This site posed a problem of mixed chemistry: an exposed hydrophobic stretch of loop was flanked by both acidic and basic side chains, so a binder had to cover nonpolar surface while accommodating charges of either sign. The target was an ABC-type transport auxiliary lipoprotein component domain-containing protein from Rhodobacterales, and the binder was a 65-residue helical minibinder. All structures and binding effects described here were predicted by computation, not measured in a laboratory.

Target sequence: MTYRTTLLALTLSLLAACGGGTIERYAVPASSQTADLPRISSRYGSIELREVSLPSYASSEEIAKRGETGAITSESSLLWADQPSRGMTLELARLLGLMTRAQVAAEPWPFLDRAAALVDIRVEQMLADADGTFRLSGQYYVAPDSGVGGRSGLFDLSAPIVGEGASAIAAARGQVVRSLAEEIARRGLR

Starting binder: MLERMRRDLRELAAKGDRREYRKLKRELRRYEADLASGEYSPRAERHPDVYRAKVEMLGEAIAEM

Predicted starting complex, target first:
Amino acid sequence: MTYRTTLLALTLSLLAACGGGTIERYAVPASSQTADLPRISSRYGSIELREVSLPSYASSEEIAKRGETGAITSESSLLWADQPSRGMTLELARLLGLMTRAQVAAEPWPFLDRAAALVDIRVEQMLADADGTFRLSGQYYVAPDSGVGGRSGLFDLSAPIVGEGASAIAAARGQVVRSLAEEIARRGLR
Amino acid sequence: MLERMRRDLRELAAKGDRREYRKLKRELRRYEADLASGEYSPRAERHPDVYRAKVEMLGEAIAEM
Repeated sequence: MTYRTTLLALTLSLLAACGGGTIERYAVPASSQTADLPRISSRYGSIELREVSLPSYASSEEIAKRGETGAITSESSLLWADQPSRGMTLELARLLGLMTRAQVAAEPWPFLDRAAALVDIRVEQMLADADGTFRLSGQYYVAPDSGVGGRSGLFDLSAPIVGEGASAIAAARGQVVRSLAEEIARRGLR
Repeated sequence: MLERMRRDLRELAAKGDRREYRKLKRELRRYEADLASGEYSPRAERHPDVYRAKVEMLGEAIAEM
């Protein structure tokens, strides 16, 4: 009787010890990202946004960091709320739509009439850098449905990571994505 | 997306407007060309199922006008 009670208590203790923690995921704060957006005239009334292309190290839900030695690392405990390619694509579509008043949607194009332009964004760097900034660099392309008058540009954007933890990193990502939308609107769509 | 588009096309077909008929035929031809060319339509290449569905819905709506 006594050893059965001890064995049961030990088994229950082992089950309790296996109890897990929570997985925390961090979203970009929408309200601060969309506050006081400029209005930028677009040459195109409708815009299809291709899903943003990310480098391999930045394509998972894990937040990528670059250390002082140049090594890029991530942790399974520091996660975006969504796959970053999908999340950034939806953020950019919203921001471009709000800035330009054009009909902007992520691929596949959900309307019958084809979009007047296709926007393609190819990110080369997306990480929290050792200097305390979140960095976003790459190339964008604007391809009109007409087949003529396409544009492209390079971007190398950053925002300070203000505060601590993954929520500060997510806020900084929100700022660079806002800056990217403005860059594309001003240089690619106007 | 497809469900709303089907509803909108049925409403257009019910009206029988000649301008809309010509517009729908033009759009159908564009999507058919995209599917056939593949190489020159990266949108159709990435989403062939969506483009095939649009061709089907356009054909159905045109046939009902």

In the starting model, the binder's helices surrounded the target's Pro110, Phe111 and Leu112, while the loop between its second and third helices reached the target's Glu48, Arg50, Glu107 and Asp145. Each step made two swaps in the parent, the best binder up to that point, and was judged against it.

## Step 1: positions 30 and 46

Arginine 30 went to tryptophan and arginine 46 to histidine. Arg30, in helix 2, had lain against target Arg114 and formed a salt bridge with Asp145; Arg46, in the loop, had bridged to target Glu107 beside Arg50. Predicted affinity was far lower, with no reliable bound structure. Losing both salt bridges was a plausible cause.

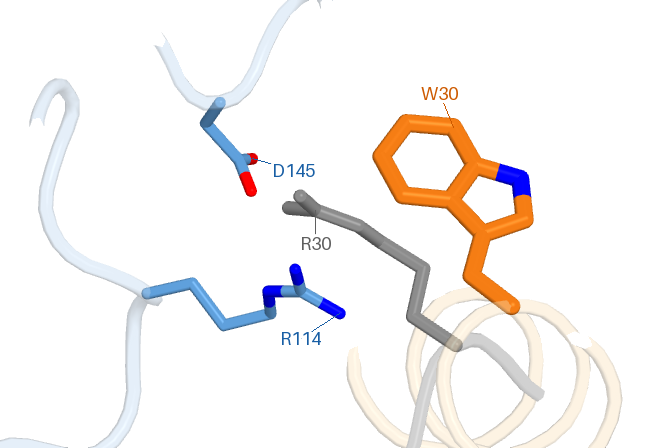
Arginine 30 to tryptophan near target Arg114 and Asp145, laid onto the parent's pose, with the old side chain gray, the new one orange and target residues blue. In every panel, a dashed line is a polar contact in that particular model; the text follows the consensus of the predictions, so the two can differ.

## Step 2: positions 8 and 27

The swaps were aspartate 8 to glutamine in helix 1 and glutamate 27 to leucine in helix 2. Asp8 had made no lasting contact, and Glu27 had sat near the target's likewise negative Asp113. The pair was expected to help greatly, and this variant became the parent.

Gln8 touched target Leu112, while Leu27 rested against Leu112, Asp113 and Arg114. The binder's Arg30 and Arg43 also gained hydrogen bonds to the target backbone at Asp145 and Ala115, respectively. Relieving repulsion and covering more nonpolar surface probably both contributed, though neither swap was tested alone.

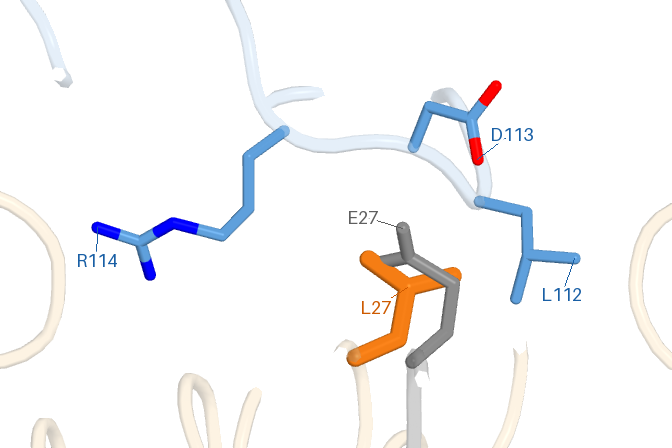
Glutamate 27 to leucine, with target Leu112, Asp113 and Arg114.

## Step 3: positions 42 and 46

In the loop, proline 42 became valine and arginine 46 became glutamate. Pro42 had touched target Leu118, and Arg46 had paired with Glu107. Predicted affinity fell sharply, and the binder could not be placed with confidence. Glu46 might have suited target Arg50, but it would have faced Glu107 with the same charge, and removing proline may have loosened the loop.

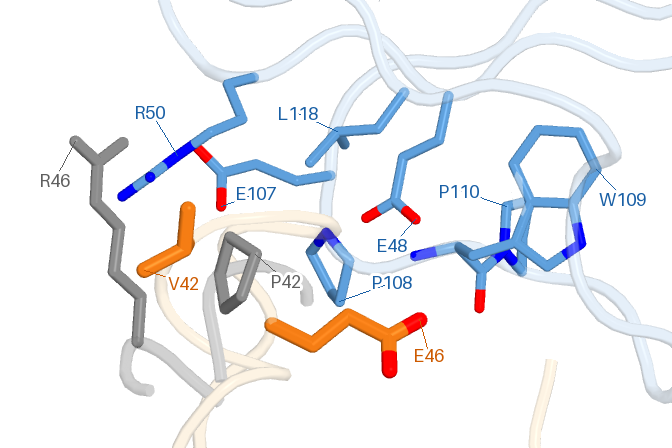
Arginine 46 to glutamate and proline 42 to valine on the parent's pose, with target residues including Arg50, Glu107 and Leu118.

## Step 4: positions 31 and 47

Tyrosine 31 was changed to phenylalanine and histidine 47 to leucine. Tyr31, in helix 2, had hydrogen-bonded to the backbone of target Leu112 and leaned on Arg114; the loop's His47 had hydrogen-bonded to target Glu107 and touched Pro108. This was expected to hurt badly. No dependable complex emerged, perhaps because neither new side chain could form a hydrogen bond.

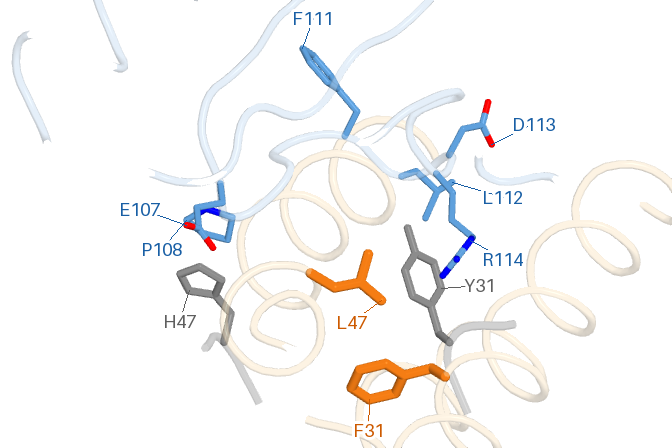
Histidine 47 to leucine and tyrosine 31 to phenylalanine on the parent's pose, near target Glu107, Pro108, Leu112 and Arg114.

## Step 5: positions 27 and 31

Leucine 27 to tyrosine was paired with tyrosine 31 to glutamate. Both old residues had contacted the target's Leu112 and Arg114. The variant had much lower predicted affinity and an uncertain binding position. Tyrosine may have been too bulky at 27, while glutamate at 31 gave up the ring and could not donate a hydrogen bond.

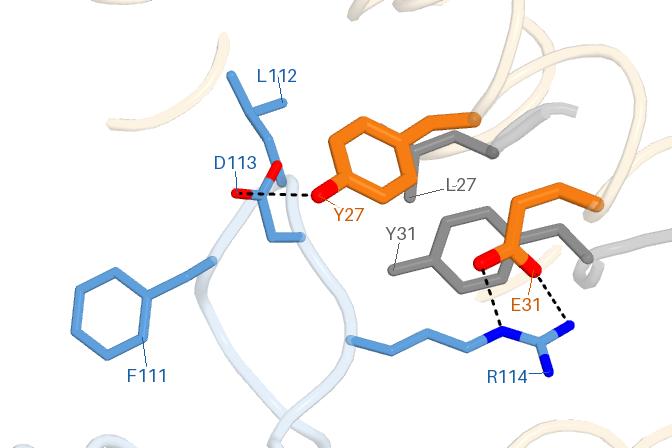
Leucine 27 to tyrosine and tyrosine 31 to glutamate, beside target Phe111 through Arg114.

## Step 6: positions 5 and 46

Methionine 5 became alanine and arginine 46 became glutamine. From helix 1, Met5 had covered target Pro110, Phe111 and Leu112; Arg46 had paired with Glu107. A large drop in predicted affinity followed, without a trustworthy model of the complex. Alanine probably left the hydrophobic stretch underfilled, and neutral glutamine could not replace a salt bridge.

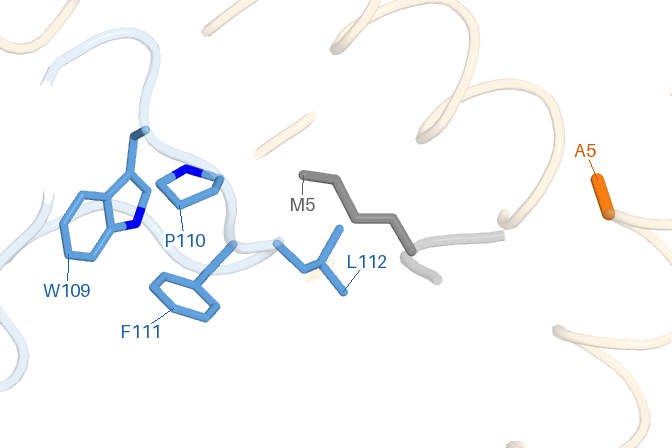
Methionine 5 to alanine on the parent's pose, with target Trp109 through Leu112.

## Step 7: positions 23 and 30

Helix 2 received lysine 23 to tyrosine and arginine 30 to glutamate. The old residues had formed salt bridges with target Asp113 and Asp145, respectively. Together the swaps were expected to hurt severely, and no convincing bound arrangement appeared. Any attraction between Glu30 and target Arg114 apparently could not offset two lost bridges and an acid placed near Asp145.

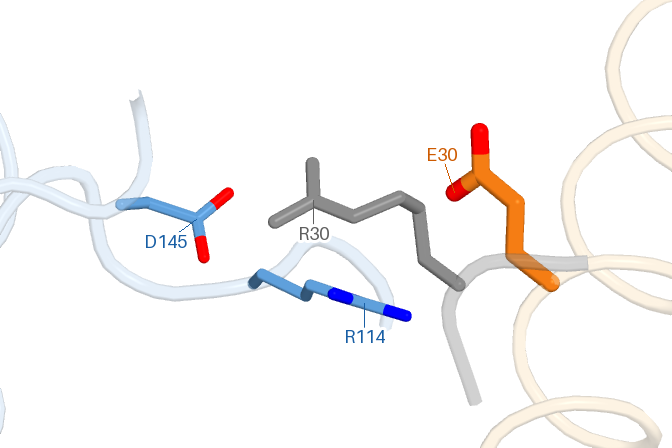
Arginine 30 to glutamate, with target Arg114 and Asp145.

## Step 8: positions 31 and 46

Tyrosine 31 went to valine and arginine 46 to tyrosine. Tyr31 had bonded to the backbone of target Leu112, and Arg46 to Glu107. Predicted affinity was again far lower, with the binder's placement unresolved. Valine lacked the reach and hydroxyl of Tyr31, and Tyr46 had no positive charge; either could have been responsible.

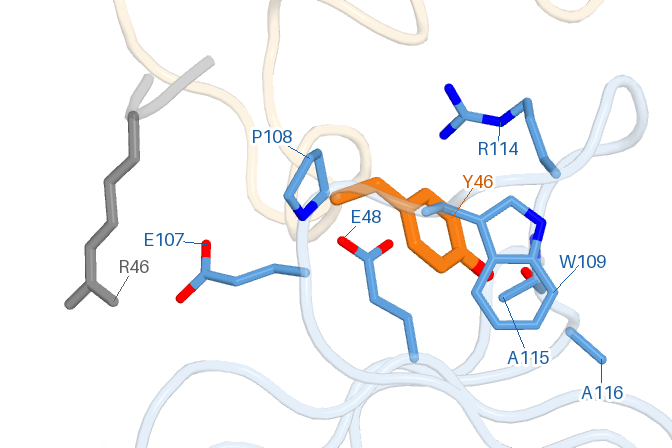
Arginine 46 to tyrosine on the parent's pose, among target residues including Glu48, Glu107, Trp109 and Arg114.

## Step 9: positions 43 and 46

The loop took arginine 43 to glutamate and arginine 46 to tyrosine. Arg43 had bridged target Glu48 and Asp145, bonded to the Ala115 backbone and touched Leu118; Arg46 had engaged Glu107. The change was expected to hurt greatly and gave no credible complex. Two cations had left an acid-rich surface, and Glu43 probably added repulsion.

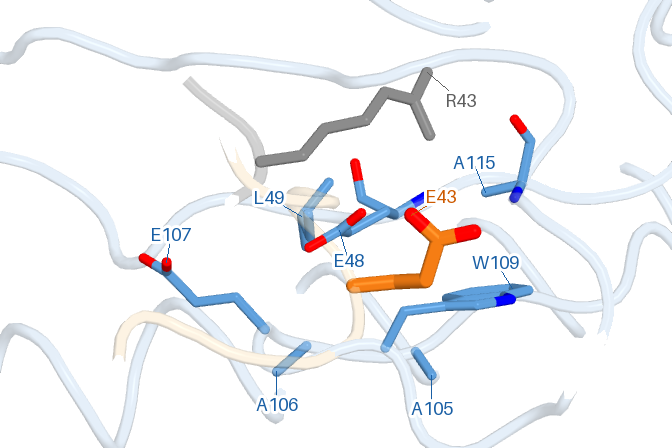
Arginine 43 to glutamate on the parent's pose, with target residues including Glu48, Glu107 and Ala115.

## Step 10: positions 31 and 46

Tyrosine 31 became tryptophan and arginine 46 became alanine. Their polar partners on the target had been the Leu112 backbone and Glu107. Predicted affinity dropped steeply, and the binding geometry was uncertain. Tryptophan's larger ring might have misplaced its hydrogen-bond donor, but the lost charge at 46 was an equally plausible explanation.

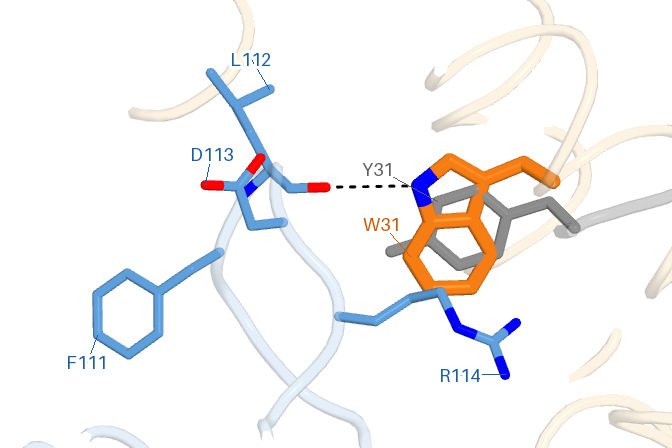
Tyrosine 31 to tryptophan, beside target Phe111 through Arg114.

## Step 11: positions 42 and 58

Proline 42 to valine came with leucine 58 to phenylalanine. Pro42 had touched target Leu118, and Leu58, in helix 3, had touched Leu112. The result was much lower predicted affinity.

Both contacts survived, and Val42 also reached target Arg50. However, the binder's Arg30 and Arg43 lost their hydrogen bonds to the target backbone, and Leu27 left target Arg114. A changed loop shape or the bulkier ring may have shifted the binder out of its close fit.

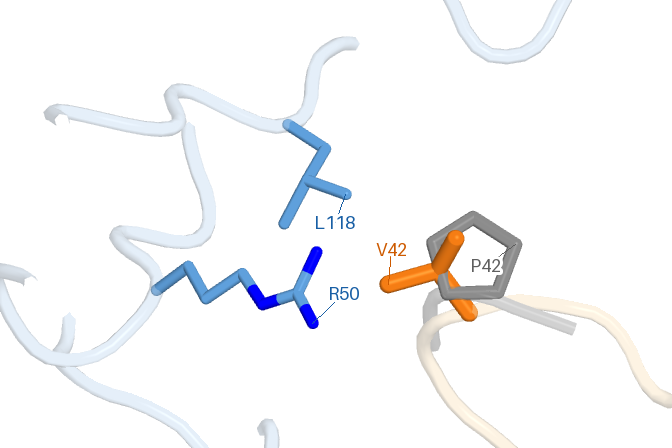
Proline 42 to valine, with target Arg50 and Leu118.

## Step 12: positions 5 and 58

The swaps were methionine 5 to isoleucine and leucine 58 to isoleucine. Met5 had covered target Pro110 through Leu112, and Leu58 had met Leu112. Predicted affinity was higher, so this variant became the parent, retaining Gln8 and Leu27.

Ile5 touched target Phe111 and Leu112 but not Pro110, Ile58 stayed on Leu112, and Leu27 lost contact with Asp113. The contacts did not explain the gain, although compact, branched side chains may have fitted more snugly around target Leu112.

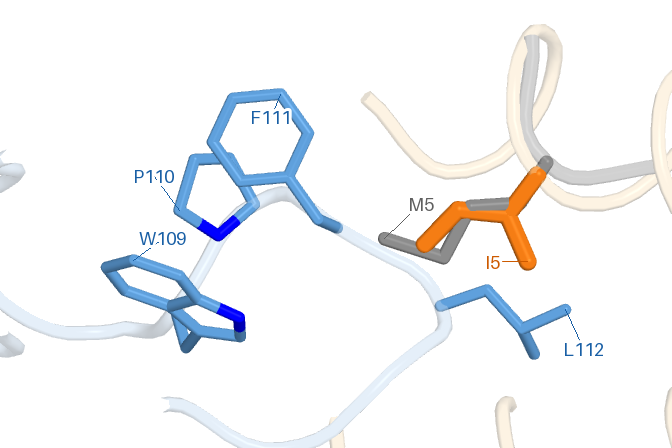
Methionine 5 to isoleucine, with target Trp109 through Leu112.

## Step 13: positions 43 and 45

Arginine 43 went to asparagine and glutamate 45 to arginine. These loop residues had formed salt bridges, Arg43 with target Glu48 and Asp145, and Glu45 with target Arg50. The pair was expected to hurt. Asn43 hydrogen-bonded to target Glu48 and Arg50, while Arg45 found no stable partner. Neutral hydrogen bonds seemed only a partial substitute for the charge pairs.

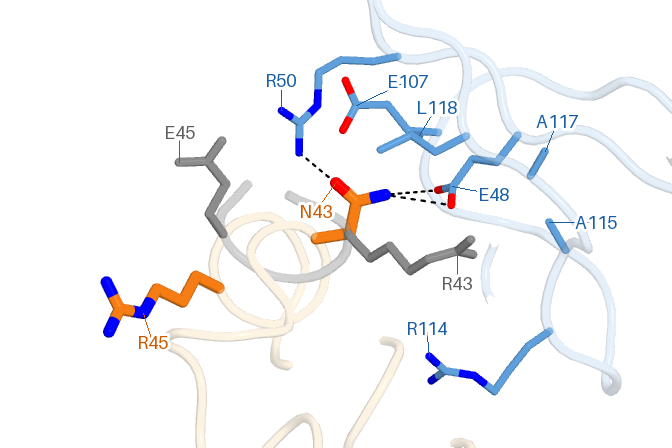
Arginine 43 to asparagine and glutamate 45 to arginine, with target residues including Glu48, Arg50 and Ala115.

## Step 14: positions 30 and 47

Arginine 30 became glutamate and histidine 47 became methionine. Arg30 had held target Asp145 by both side chain and backbone, and His47 had bonded to Glu107. Predicted affinity was far lower, with no reliable placement. Both swaps removed a hydrogen-bond donor facing a target acid, the likely source of the loss.

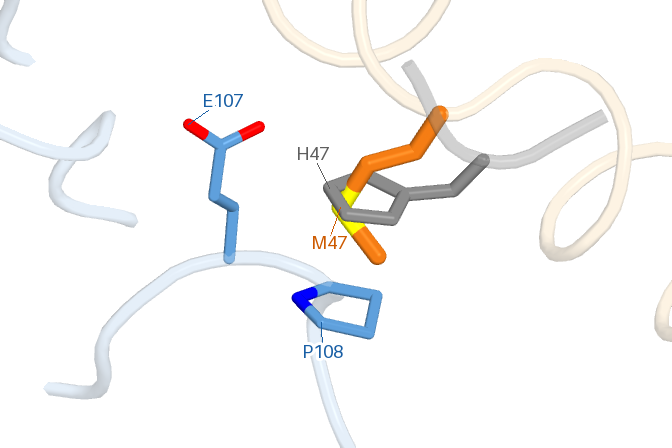
Histidine 47 to methionine on the parent's pose, with target Glu107 and Pro108.

## Step 15: positions 30 and 43

Arginine 30 to isoleucine was combined with arginine 43 to asparagine. Both arginines had paired with target Asp145, and Arg43 also with Glu48. This was expected to hurt considerably.

Ile30 still touched target Arg114, and Asn43 bonded to Glu48 and Arg50, but both bridges to Asp145 were gone. The binder's Leu27, Pro42 and Glu45 lost contacts too. The milder loss in step 13, which also had Asn43, suggested that Arg30 mattered, though the variants differed at 45 as well.

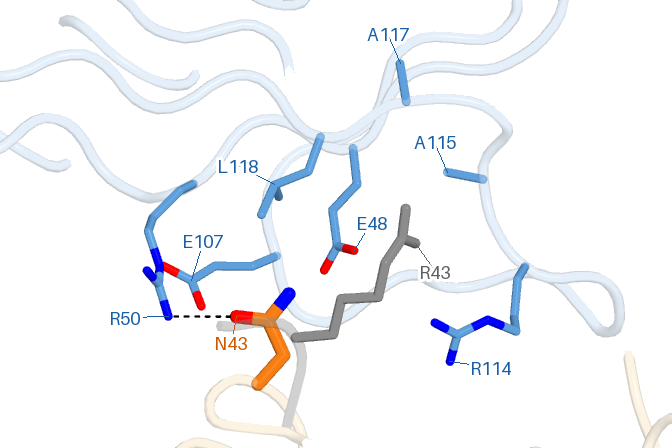
Arginine 43 to asparagine, with target residues including Glu48, Arg50 and Arg114.

## Step 16: positions 23 and 51

Lysine 23 was changed to arginine and tyrosine 51 to valine. In this parent Lys23 had no persistent target contact, and Tyr51, in helix 3, only grazed target Glu48. Predicted affinity fell a long way, and no dependable complex was obtained. The contacts offered little explanation; Tyr51 may have supported the binder's own fold.

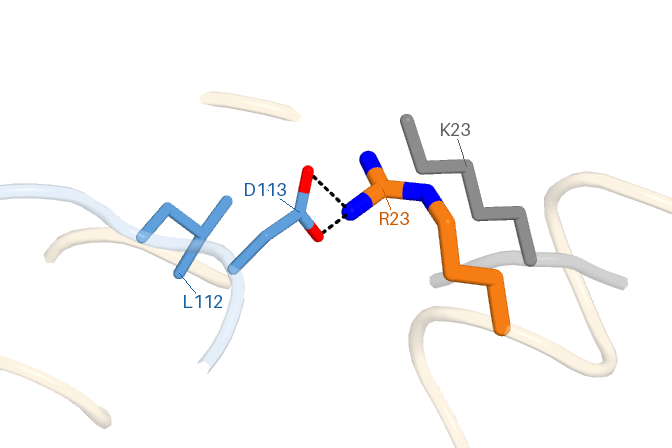
Lysine 23 to arginine, near target Leu112 and Asp113.

## Step 17: positions 8 and 9

Helix 1 took glutamine 8 to methionine and leucine 9 to phenylalanine. Both old residues had touched target Leu112. The swaps were expected to hurt substantially.

Met8 reached target Phe111 and Leu112, and Phe9 stayed on Leu112. But the binder's Ile5 traded those two partners for Pro110, and Leu27 lost target Arg114. The added bulk probably displaced existing packing.

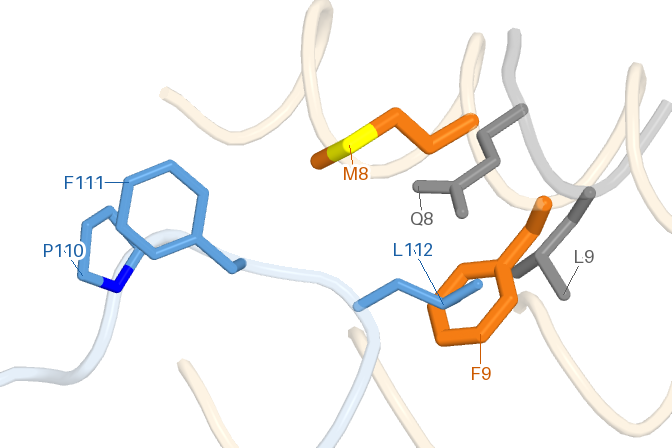
Glutamine 8 to methionine and leucine 9 to phenylalanine, with target Pro110, Phe111 and Leu112.

## Step 18: positions 42 and 43

Proline 42 became glutamate and arginine 43 became glycine. Pro42 had rested on target Leu118, and Arg43 had linked Glu48, Ala115 and Asp145. Predicted affinity was much lower.

Glu42 met target Trp109 and Arg114 and bonded to the Ala115 backbone, and the binder's Tyr40 reached target Ala143. Gly43 made only glancing contacts, and Glu45 lost its bridge to target Arg50. The loop appeared to have rearranged without making up for its missing salt bridges.

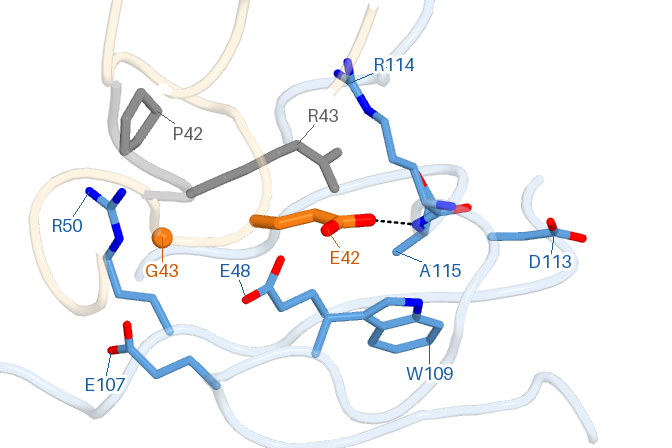
Arginine 43 to glycine and proline 42 to glutamate, with target residues including Glu48, Trp109, Arg114 and Ala115.

## What the predictions favored

The best design came from step 12 and carried Ile5, Gln8, Leu27 and Ile58. Its predicted affinity was far higher than that of the start, and its interface was modelled with confidence.

Final binder: MLERIRRQLRELAAKGDRREYRKLKRLLRRYEADLASGEYSPRAERHPDVYRAKVEMIGEAIAEM

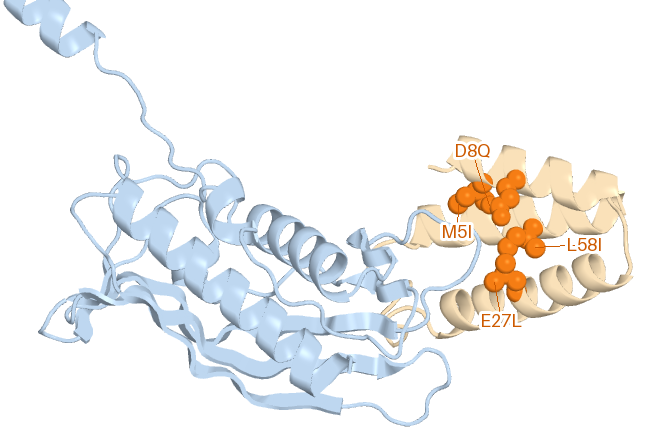
The final complex, with the target pale blue, the binder pale orange and side chains that differ from the start as orange spheres.

Because swaps came in pairs, preferences at single positions remained inferences. Around the target's Phe111 and Leu112, the predictions favored medium-sized aliphatic side chains at binder positions 5, 9, 27 and 58, with neutral glutamine at 8. Tyr31 and Lys54 supplied hydrogen bonds to the backbone of that target loop.

Around this core, they favored matched polar partners: binder Arg30 and Arg43 for target Asp145, Arg43 also for Glu48, and Arg46 and His47 for Glu107. The binder's Asp34 and Glu45 answered the target's Arg114 and Arg50, while Pro42 rested on target Leu118. The changes to avoid were acids facing target acids, loss of the interface arginines or hydrogen-bond donors, replacement of Pro42 or Tyr51, and either larger aromatic rings or a residue as small as alanine around target Leu112.